A nanobody against a Holliday junction resolvase, one substitution at a time

The target is a Holliday junction resolvase from Streptomycetaceae, and the chain used here may be only one domain of it. Resolvases of this kind cut the four-way DNA junctions that form during recombination. The binder is a nanobody of 116 residues. Both chains are numbered sequentially from their first residue, so the nanobody numbers do not follow an antibody numbering scheme.

Target sequence: MTIDDIARAHAQLDRALRTTAHVIVMPTGLRLMNSNERPHPRVRALRTKALREAAREMAMLADLPHLNRAHIYCHLRATNRARRDPGNWYPSAKACVDGLVDAGVLDDDDHTRVIGPDMRLAPEVVRGGQLVITLIELPS

Starting nanobody sequence: EVQLVESGGGQVETGGSLRLSCQASGSISSIRKTAWFRQRPGKEREFVATISTSGGTTTYGSSVKGRFTISRDNAKSTVYLQMNSLKPEDTAVYYCYAVLRYGGSWGQGTQVTVSS

Predicted starting complex, target first:
Amino acid sequence: MTIDDIARAHAQLDRALRTTAHVIVMPTGLRLMNSNERPHPRVRALRTKALREAAREMAMLADLPHLNRAHIYCHLRATNRARRDPGNWYPSAKACVDGLVDAGVLDDDDHTRVIGPDMRLAPEVVRGGQLVITLIELPS
Amino acid sequence: EVQLVESGGGQVETGGSLRLSCQASGSISSIRKTAWFRQRPGKEREFVATISTSGGTTTYGSSVKGRFTISRDNAKSTVYLQMNSLKPEDTAVYYCYAVLRYGGSWGQGTQVTVSS
């Protein structure tokens, strides 16, 4: 197996995942929550609500179907190329998943039916940060 | 990929009109619908209007219904937002968003300022 054969297999798998995946590109300008920050509880509640409502709205706009089981990835397009742990943005991703539940895309965040969100760092740079949520439907 | 470019923003007096344009380029055949959102200073981004690629289905946010009209010109790959009877509370950055077969694409936004 050549390096070209391996690259071809990876490209084929990636294409298949994208044809079965649902993707939400969240609005820019939403204030993201980072586990290392300690904002006032009212501020954190407002940010949580905004992310949750935006995710619900984006899911409805995209006509996302109901998924019985899903694996969720959350890619952070960070504000710059500084080194960082994308796991620190898990609270933001969790708010978005709650929005998907509100939209009827997911029944509940029960870990037997909803796996993740798995936090990733995207290569794109977006001032203020931006989340991209990918849902991969799993077999029942 | 789809790129969106908004234009037509600016300053206008209360009661005035503006027409925003959102021109799409790239893989435009993948667009299923196009939407306008806006973000007022200090507020959450909110839905304004959407139009299907066929042009047959339009939906409006309650605060703009009757005053704003979304339309499209397929030959120019452009979606318009005609804004009439503008009020100071319409002051916002207006964003175009394309719903794609796979994913979505946001424009950079255009500022609309409605003065008293």

The site on the target combines helix, strand and loop. Helices supply Arg18, Ala50, Glu57, Met58, Leu61 and Ala62; strands supply Val23, Val25 and Gln130; loops supply Met26 to Leu30 and Asp63. Much of this surface is greasy, but it carries acidic groups at Glu57 and Asp63 and a basic one at Arg18.

In the starting model, the nanobody's CDR1 residues Arg32 and Lys33 both form salt bridges with target Asp63, and their side chains hydrogen-bond to the backbone of Ala62 and Leu61 respectively. Ala35, also in CDR1, packs against Leu61. In CDR3, Tyr97 lies against Met58 and Leu61, Val99 against Leu61 and Ala62, and Tyr102 against Arg18. The framework contributes too: Phe37 covers Glu57, Met58 and Leu61, Glu44 meets Ala50, Arg45 holds Pro27 and Thr28, and Trp106 covers Val25, Met26, Pro27 and Met58 while hydrogen-bonding to the backbone of Val25.

All the structures here are models, and every statement about stronger or weaker binding is a computed estimate taken from predicted interfaces; nothing has been tested at the bench. Each variant is compared with the parent, meaning the best design up to that point.

The first variant is Ala35→Met/Tyr97→Phe, in CDR1 and CDR3. Its predicted affinity falls sharply, and the starting design remains the parent. Both original residues pack on target Leu61, and Tyr97 also reaches Met58. With the pair changed, the model no longer settles on a reliable placement of the nanobody. Methionine is much bulkier than alanine and may crowd Leu61, but the two changes came together, so neither can be blamed alone.

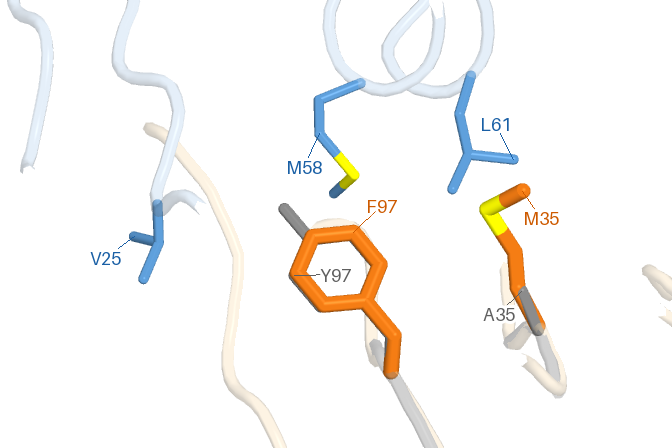
Tyr97→Phe and Ala35→Met near target Val25, Met58 and Leu61, with the old side chains gray, the new ones orange, the target's residues blue, and the variant laid onto the earlier design's pose. Dashes in these pictures mark polar contacts in a single prediction; only those that persist from model to model count as bonds in the text.

Tyr97→Lys/Tyr102→Ile changes two CDR3 tyrosines at once. This variant is predicted to bind far more weakly, so the parent stands. Tyr97 had rested on target Met58 and Leu61, and Tyr102 on Arg18; neither replacement has a dependable position in the new model. A likely contributor is the lysine, which would bring a positive charge to a greasy patch, though the isoleucine may matter as well.

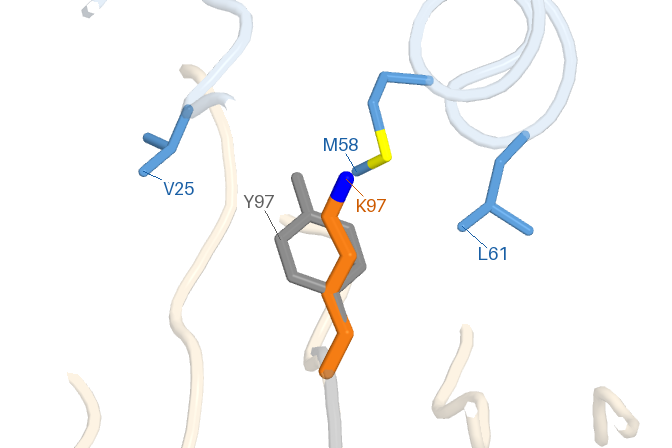
Tyr97→Lys near target Val25, Met58 and Leu61, with the variant laid onto the earlier design's pose.

Val99→Asn swaps a greasy CDR3 side chain for a polar one of similar size. Predicted affinity rises, and this variant becomes the new parent. Asn99 touches the same target residues as valine did, Leu61 and Ala62, so the contacts themselves do not explain the gain. Perhaps a small, uncharged polar group simply suits this spot better.

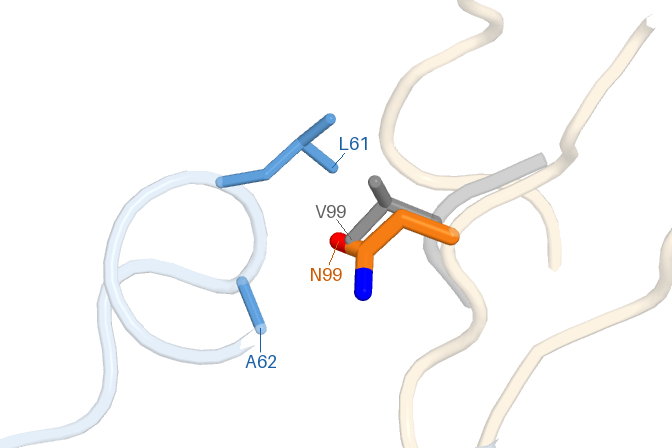
Val99→Asn near target Leu61 and Ala62.

On that parent comes Tyr102→Trp/Gly103→Tyr, which enlarges two neighbouring CDR3 positions. The predicted affinity drops steeply, and the Asn99 design is kept. In the parent, Tyr102 packs against target Arg18 and Ala21, while Gly103 only grazes Val23 and Val25. The variant gives no trustworthy arrangement for either new side chain. The added bulk may be too much for this part of the loop, but the pair does not show which residue does the harm.

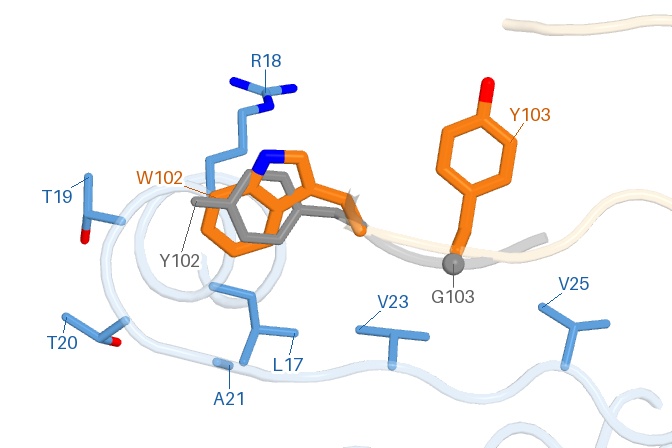
Tyr102→Trp and Gly103→Tyr near target Leu17, Arg18, Thr19, Thr20, Ala21, Val23 and Val25.

Gly103→Asp tests the same glycine alone. It too is predicted to bind much more weakly, and the parent is unchanged. Asp103 makes the same light contact with target Val23 and Val25 that glycine made. Elsewhere, the nanobody's Ala35 and Thr50 now pack on Leu61, while Asn99 loses its packing there. Any side chain adds bulk where glycine has none, and that may be enough to shift the loop.

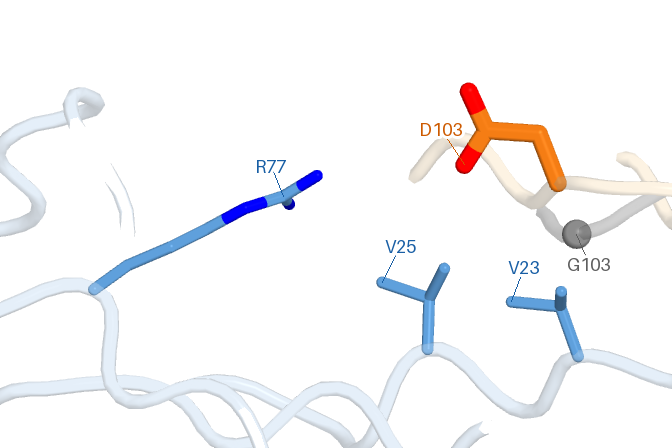
Gly103→Asp near target Val23, Val25 and Arg77.

Tyr102→Thr trims the CDR3 tyrosine to a small polar residue. Predicted affinity falls a long way, and the parent holds. The packing on target Arg18 and Ala21 is gone, leaving a slight touch on Val23. Ala35 gains packing on Leu61, but Lys33 loses its hydrogen bond to the backbone of Leu61, and Trp106 loses one to the backbone of Met26. Those lost bonds fit the weaker prediction, although the contacts do not show why this change should disturb them.

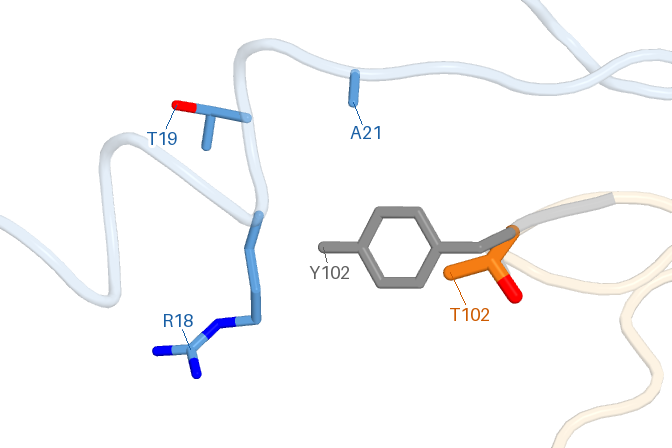
Tyr102→Thr near target Arg18, Thr19 and Ala21.

With Gly103→Leu, the glycine beside target Val23 and Val25 becomes a greasy residue. The outcome is again a sharp predicted loss, so the parent carries on. Leucine might look like a natural partner for two valines, yet the model finds no reliable placement for it. Size seems the likelier problem, since greasy character should suit the neighbours.

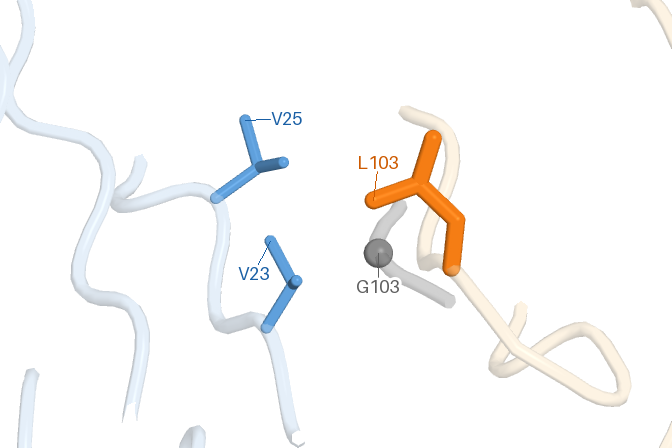
Gly103→Leu near target Val23 and Val25.

Gly104→Ile moves one step along CDR3. This variant is also predicted to bind far less tightly, and the parent does not change. Gly104 makes only a faint contact with target Val25, and once isoleucine replaces it the predicted complex is no longer dependable. A branched side chain is probably too large, or too restrictive for the backbone, at a position that held glycine.

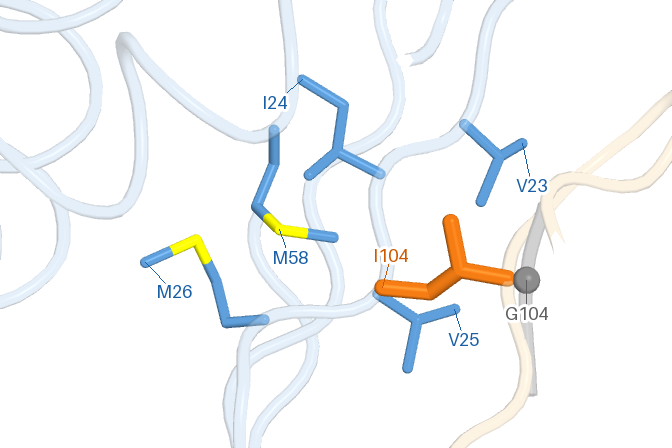
Gly104→Ile near target Val23, Ile24, Val25, Met26 and Met58, with the variant laid onto the earlier design's pose.

Tyr97→Lys/Gly104→Asp brings a charge to each of two CDR3 positions. Predicted affinity plunges, and the parent is retained. The tyrosine's packing on target Met58 and Leu61 and the glycine's light touch on Val25 both give way to an unreliable model. Charged groups are poorly matched to these greasy neighbours, though the separate contributions cannot be told apart.

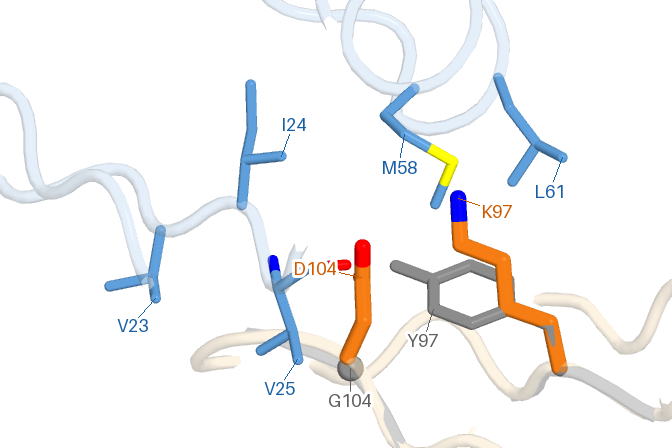
Tyr97→Lys and Gly104→Asp near target Val23, Ile24, Val25, Met58 and Leu61, with the variant laid onto the earlier design's pose.

Ser52→Thr/Tyr102→Asn pairs a small CDR2 change with another replacement of the CDR3 tyrosine. The variant is predicted to bind more tightly and becomes the new parent. Residue 52 has no steady contact with the target before or after. Asn102 gives up the packing on Arg18 and Ala21 for light contact with Arg18 and Val23, while the nanobody's Phe37 gains packing on Glu57. That gain may help, but the contacts do not fully account for the improvement, and the two substitutions cannot be credited separately.

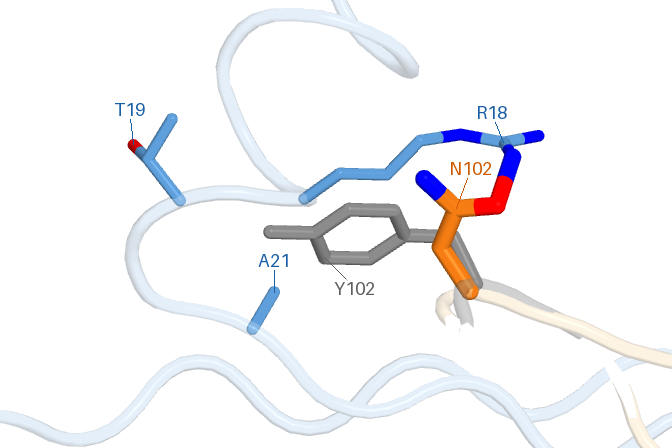
Tyr102→Asn near target Arg18, Thr19 and Ala21.

Tyr97→Glu puts a negative charge at the central CDR3 tyrosine, this time with no other change. Predicted affinity collapses, and the parent with Thr52 and Asn102 stays. The aromatic packing on target Met58 and Leu61 is replaced by no dependable arrangement. An acidic side chain offers little to two greasy residues, and Glu57 nearby could add repulsion.

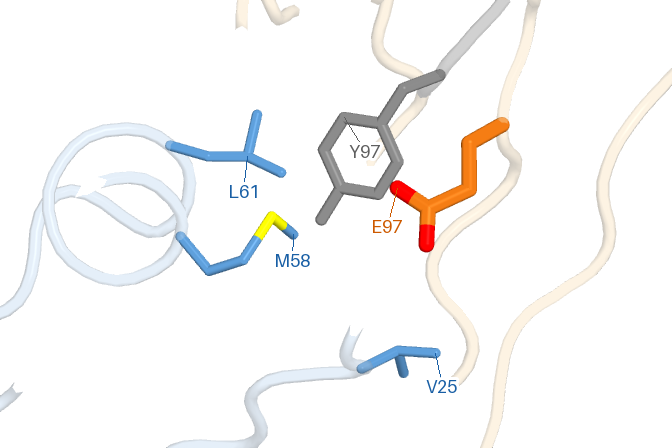
Tyr97→Glu near target Val25, Met58 and Leu61.

Ala35→Gly/Tyr97→Phe returns to the CDR1 and CDR3 pair, now with a smaller residue at 35. It is predicted to be much the weaker binder, leaving the parent in place. Ala35 only skims target Leu61 in this parent, whereas Tyr97 packs on both Met58 and Leu61; the variant's model is not reliable at either position. Phenylalanine keeps the aromatic ring, so loss of the tyrosine's hydroxyl may matter, but glycine's added flexibility in CDR1 is an equally open explanation.

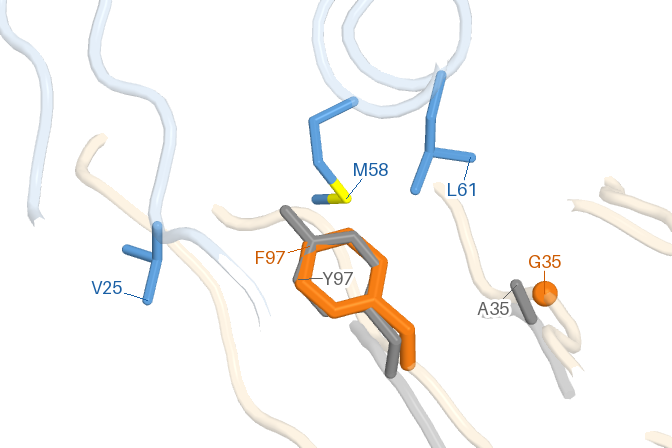
Tyr97→Phe and Ala35→Gly near target Val25, Met58 and Leu61.

Asn102→Ser shortens the newly introduced CDR3 asparagine. Predicted affinity falls, clearly though less drastically than in many variants, and the parent remains. Serine keeps a light touch on target Val23 but no longer meets Arg18. Being smaller than asparagine, it may simply not extend far enough.

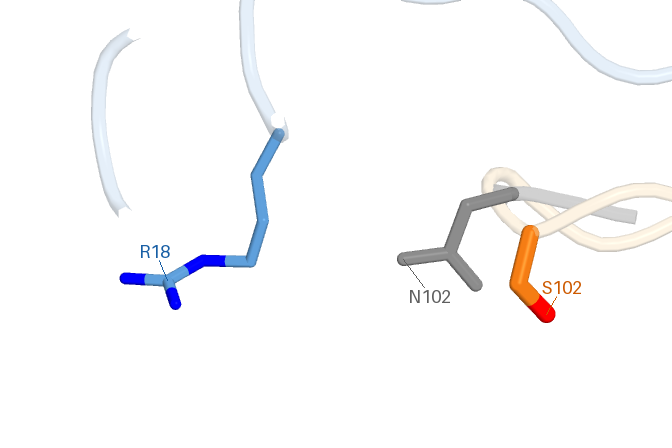
Asn102→Ser near target Arg18.

Asn99→Tyr places a large aromatic residue where the small amide sits. The variant is predicted to bind far more weakly, so the parent is kept. Tyr99 still packs on target Ala62 but loses Leu61, and Phe37 loses its packing on Glu57. The much larger ring probably cannot fit here without disturbing its neighbours.

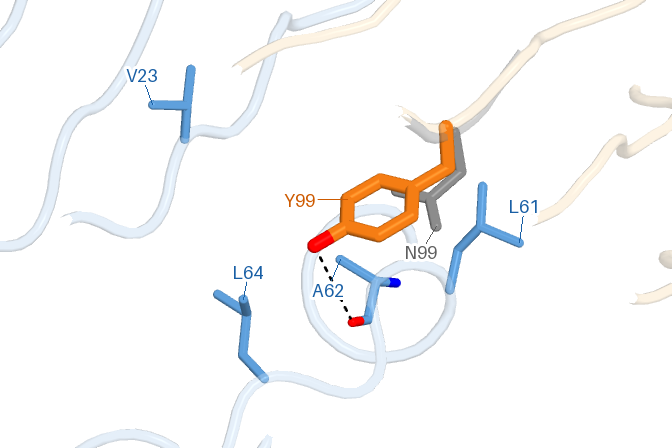
Asn99→Tyr near target Val23, Leu61, Ala62 and Leu64.

Asn99→Asp barely alters the size of the side chain but makes it negative. Even so, predicted affinity drops severely, and the parent survives. The packing on target Leu61 and Ala62 is replaced by an uncertain model. With shape so nearly constant, the charge is the probable cause, perhaps made worse by Asp63 next to Ala62 in the target chain.

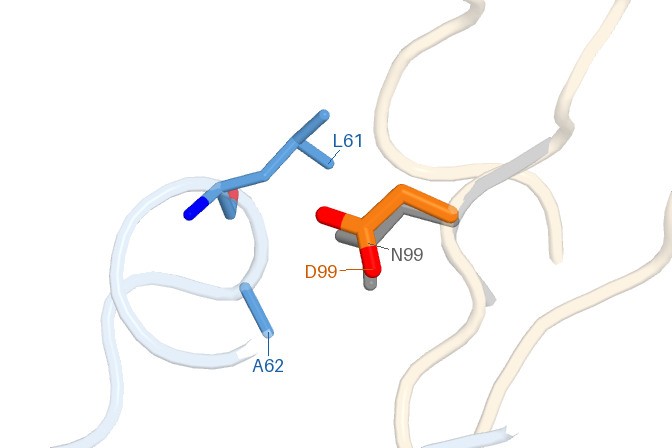
Asn99→Asp near target Leu61 and Ala62, with the variant laid onto the earlier design's pose.

Asn99→Lys/Gly103→Phe combines a positive charge with a large ring in CDR3. Its predicted binding is far weaker, and the parent is untouched. Asn99 had packed on target Leu61 and Ala62, and Gly103 had lightly met Val23 and Val25; neither new residue finds a reliable position. Both are considerably larger than what they replace, which may be the trouble, but their effects are not separated.

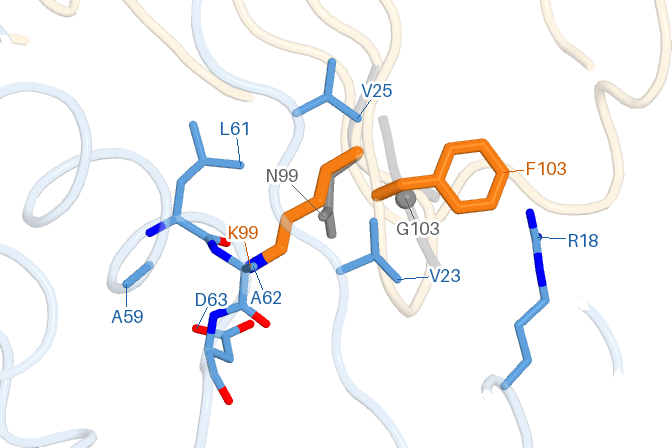
Asn99→Lys and Gly103→Phe near target Arg18, Val23, Val25, Ala59, Leu61, Ala62 and Asp63, with the variant laid onto the earlier design's pose.

Tyr97→Trp/Asn102→Lys exchanges one aromatic residue for a larger one and adds a positive charge farther along CDR3. Predicted affinity falls sharply, and the parent stays as it was. Trp97 keeps the packing on target Met58 and Leu61, Lys102 gains a hydrogen bond to the backbone of Arg18, and Phe47 now packs on Leu61. Against that, Arg32 loses its hydrogen bond to the backbone of Ala62, Asn99 its packing on Leu61, and Trp106 its hydrogen bond to the backbone of Met26. The larger tryptophan may push the surrounding contacts out of place, although the lysine could share the blame.

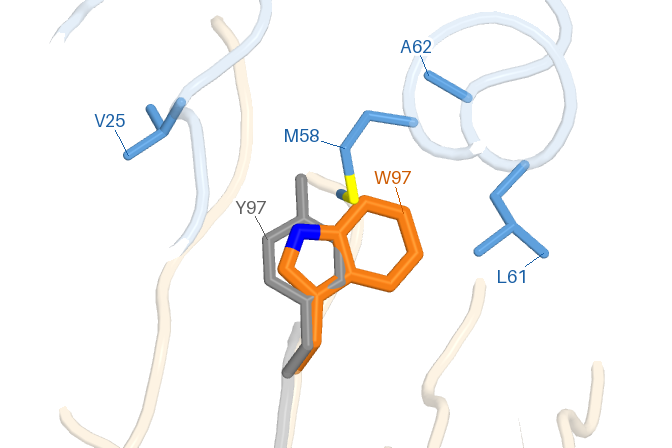
Tyr97→Trp near target Val25, Met58, Leu61 and Ala62.

Asn102→Arg lengthens the asparagine and gives it a positive charge. Predicted affinity is essentially level with the parent, which is therefore kept. Arg102 gains a hydrogen bond to the backbone of target Arg18 and packs on Arg18, Ala21 and Val23, far more contact than asparagine makes. That no benefit follows may reflect the cost of placing two positive side chains close together.

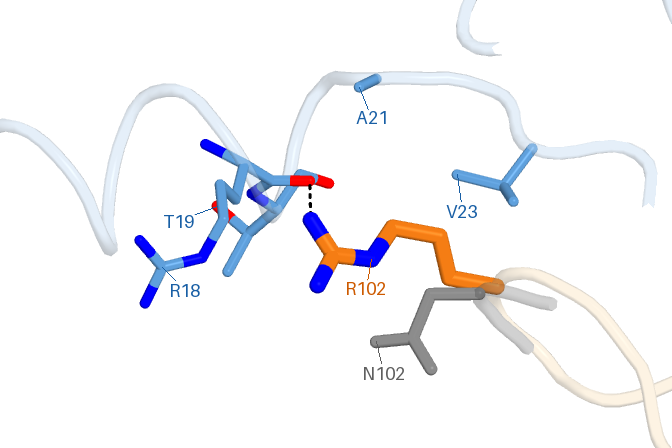
Asn102→Arg near target Arg18, Thr19, Ala21 and Val23.

The best design overall is thus the one carrying Ser52→Thr, Val99→Asn and Tyr102→Asn, and it is predicted to bind far more tightly than the starting nanobody.

Final nanobody sequence: EVQLVESGGGQVETGGSLRLSCQASGSISSIRKTAWFRQRPGKEREFVATITTSGGTTTYGSSVKGRFTISRDNAKSTVYLQMNSLKPEDTAVYYCYANLRNGGSWGQGTQVTVSS

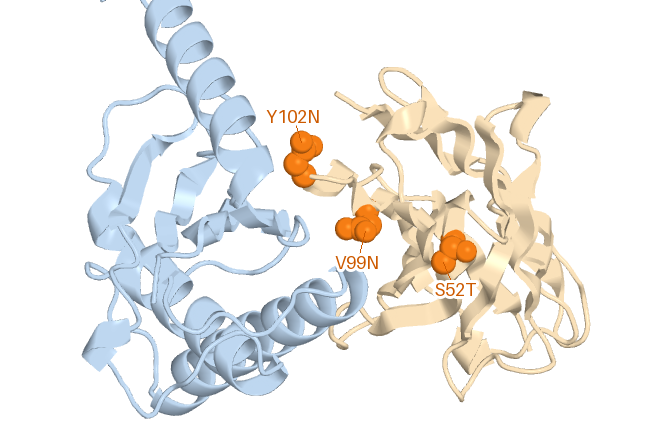
The whole final complex, with the target pale blue, the binder pale orange, and the side chains that differ from the start shown as orange spheres.

What does this target want from a binder? The predictions favor an interface centred on target Met58 and Leu61, covered by the nanobody's Tyr97 and Phe37, with Trp106 lying over Met26, Pro27 and Met58. Position 97 calls for tyrosine. Glutamate alone is predicted to be very damaging there, and lysine, phenylalanine and tryptophan fared badly too, though always alongside a second change. At the edge of this patch, Arg32 and Lys33 answer Asp63 with positive charge and also hydrogen-bond to the target backbone. They were never varied, so their value is inferred from the model, as is that of Arg45 at Pro27 and Thr28.

Position 99, against Leu61 and Ala62, favors a small, uncharged polar side chain: asparagine is predicted to beat valine, while tyrosine and aspartate each lose heavily. Position 102, near Arg18, is harder to read. Asparagine and arginine come out level and serine falls behind, but asparagine arrived together with Thr52, so its own advantage over tyrosine is unproven. More contact there did not bring tighter predicted binding.

Glycine is best left at 103, where aspartate and leucine each failed alone, and at 104, where isoleucine did. Alanine at 35 also looks worth keeping, though it was changed only together with Tyr97. Above all, the predictions warn against bulk in the glycine stretch of CDR3 and against negative charge at positions 97 and 99.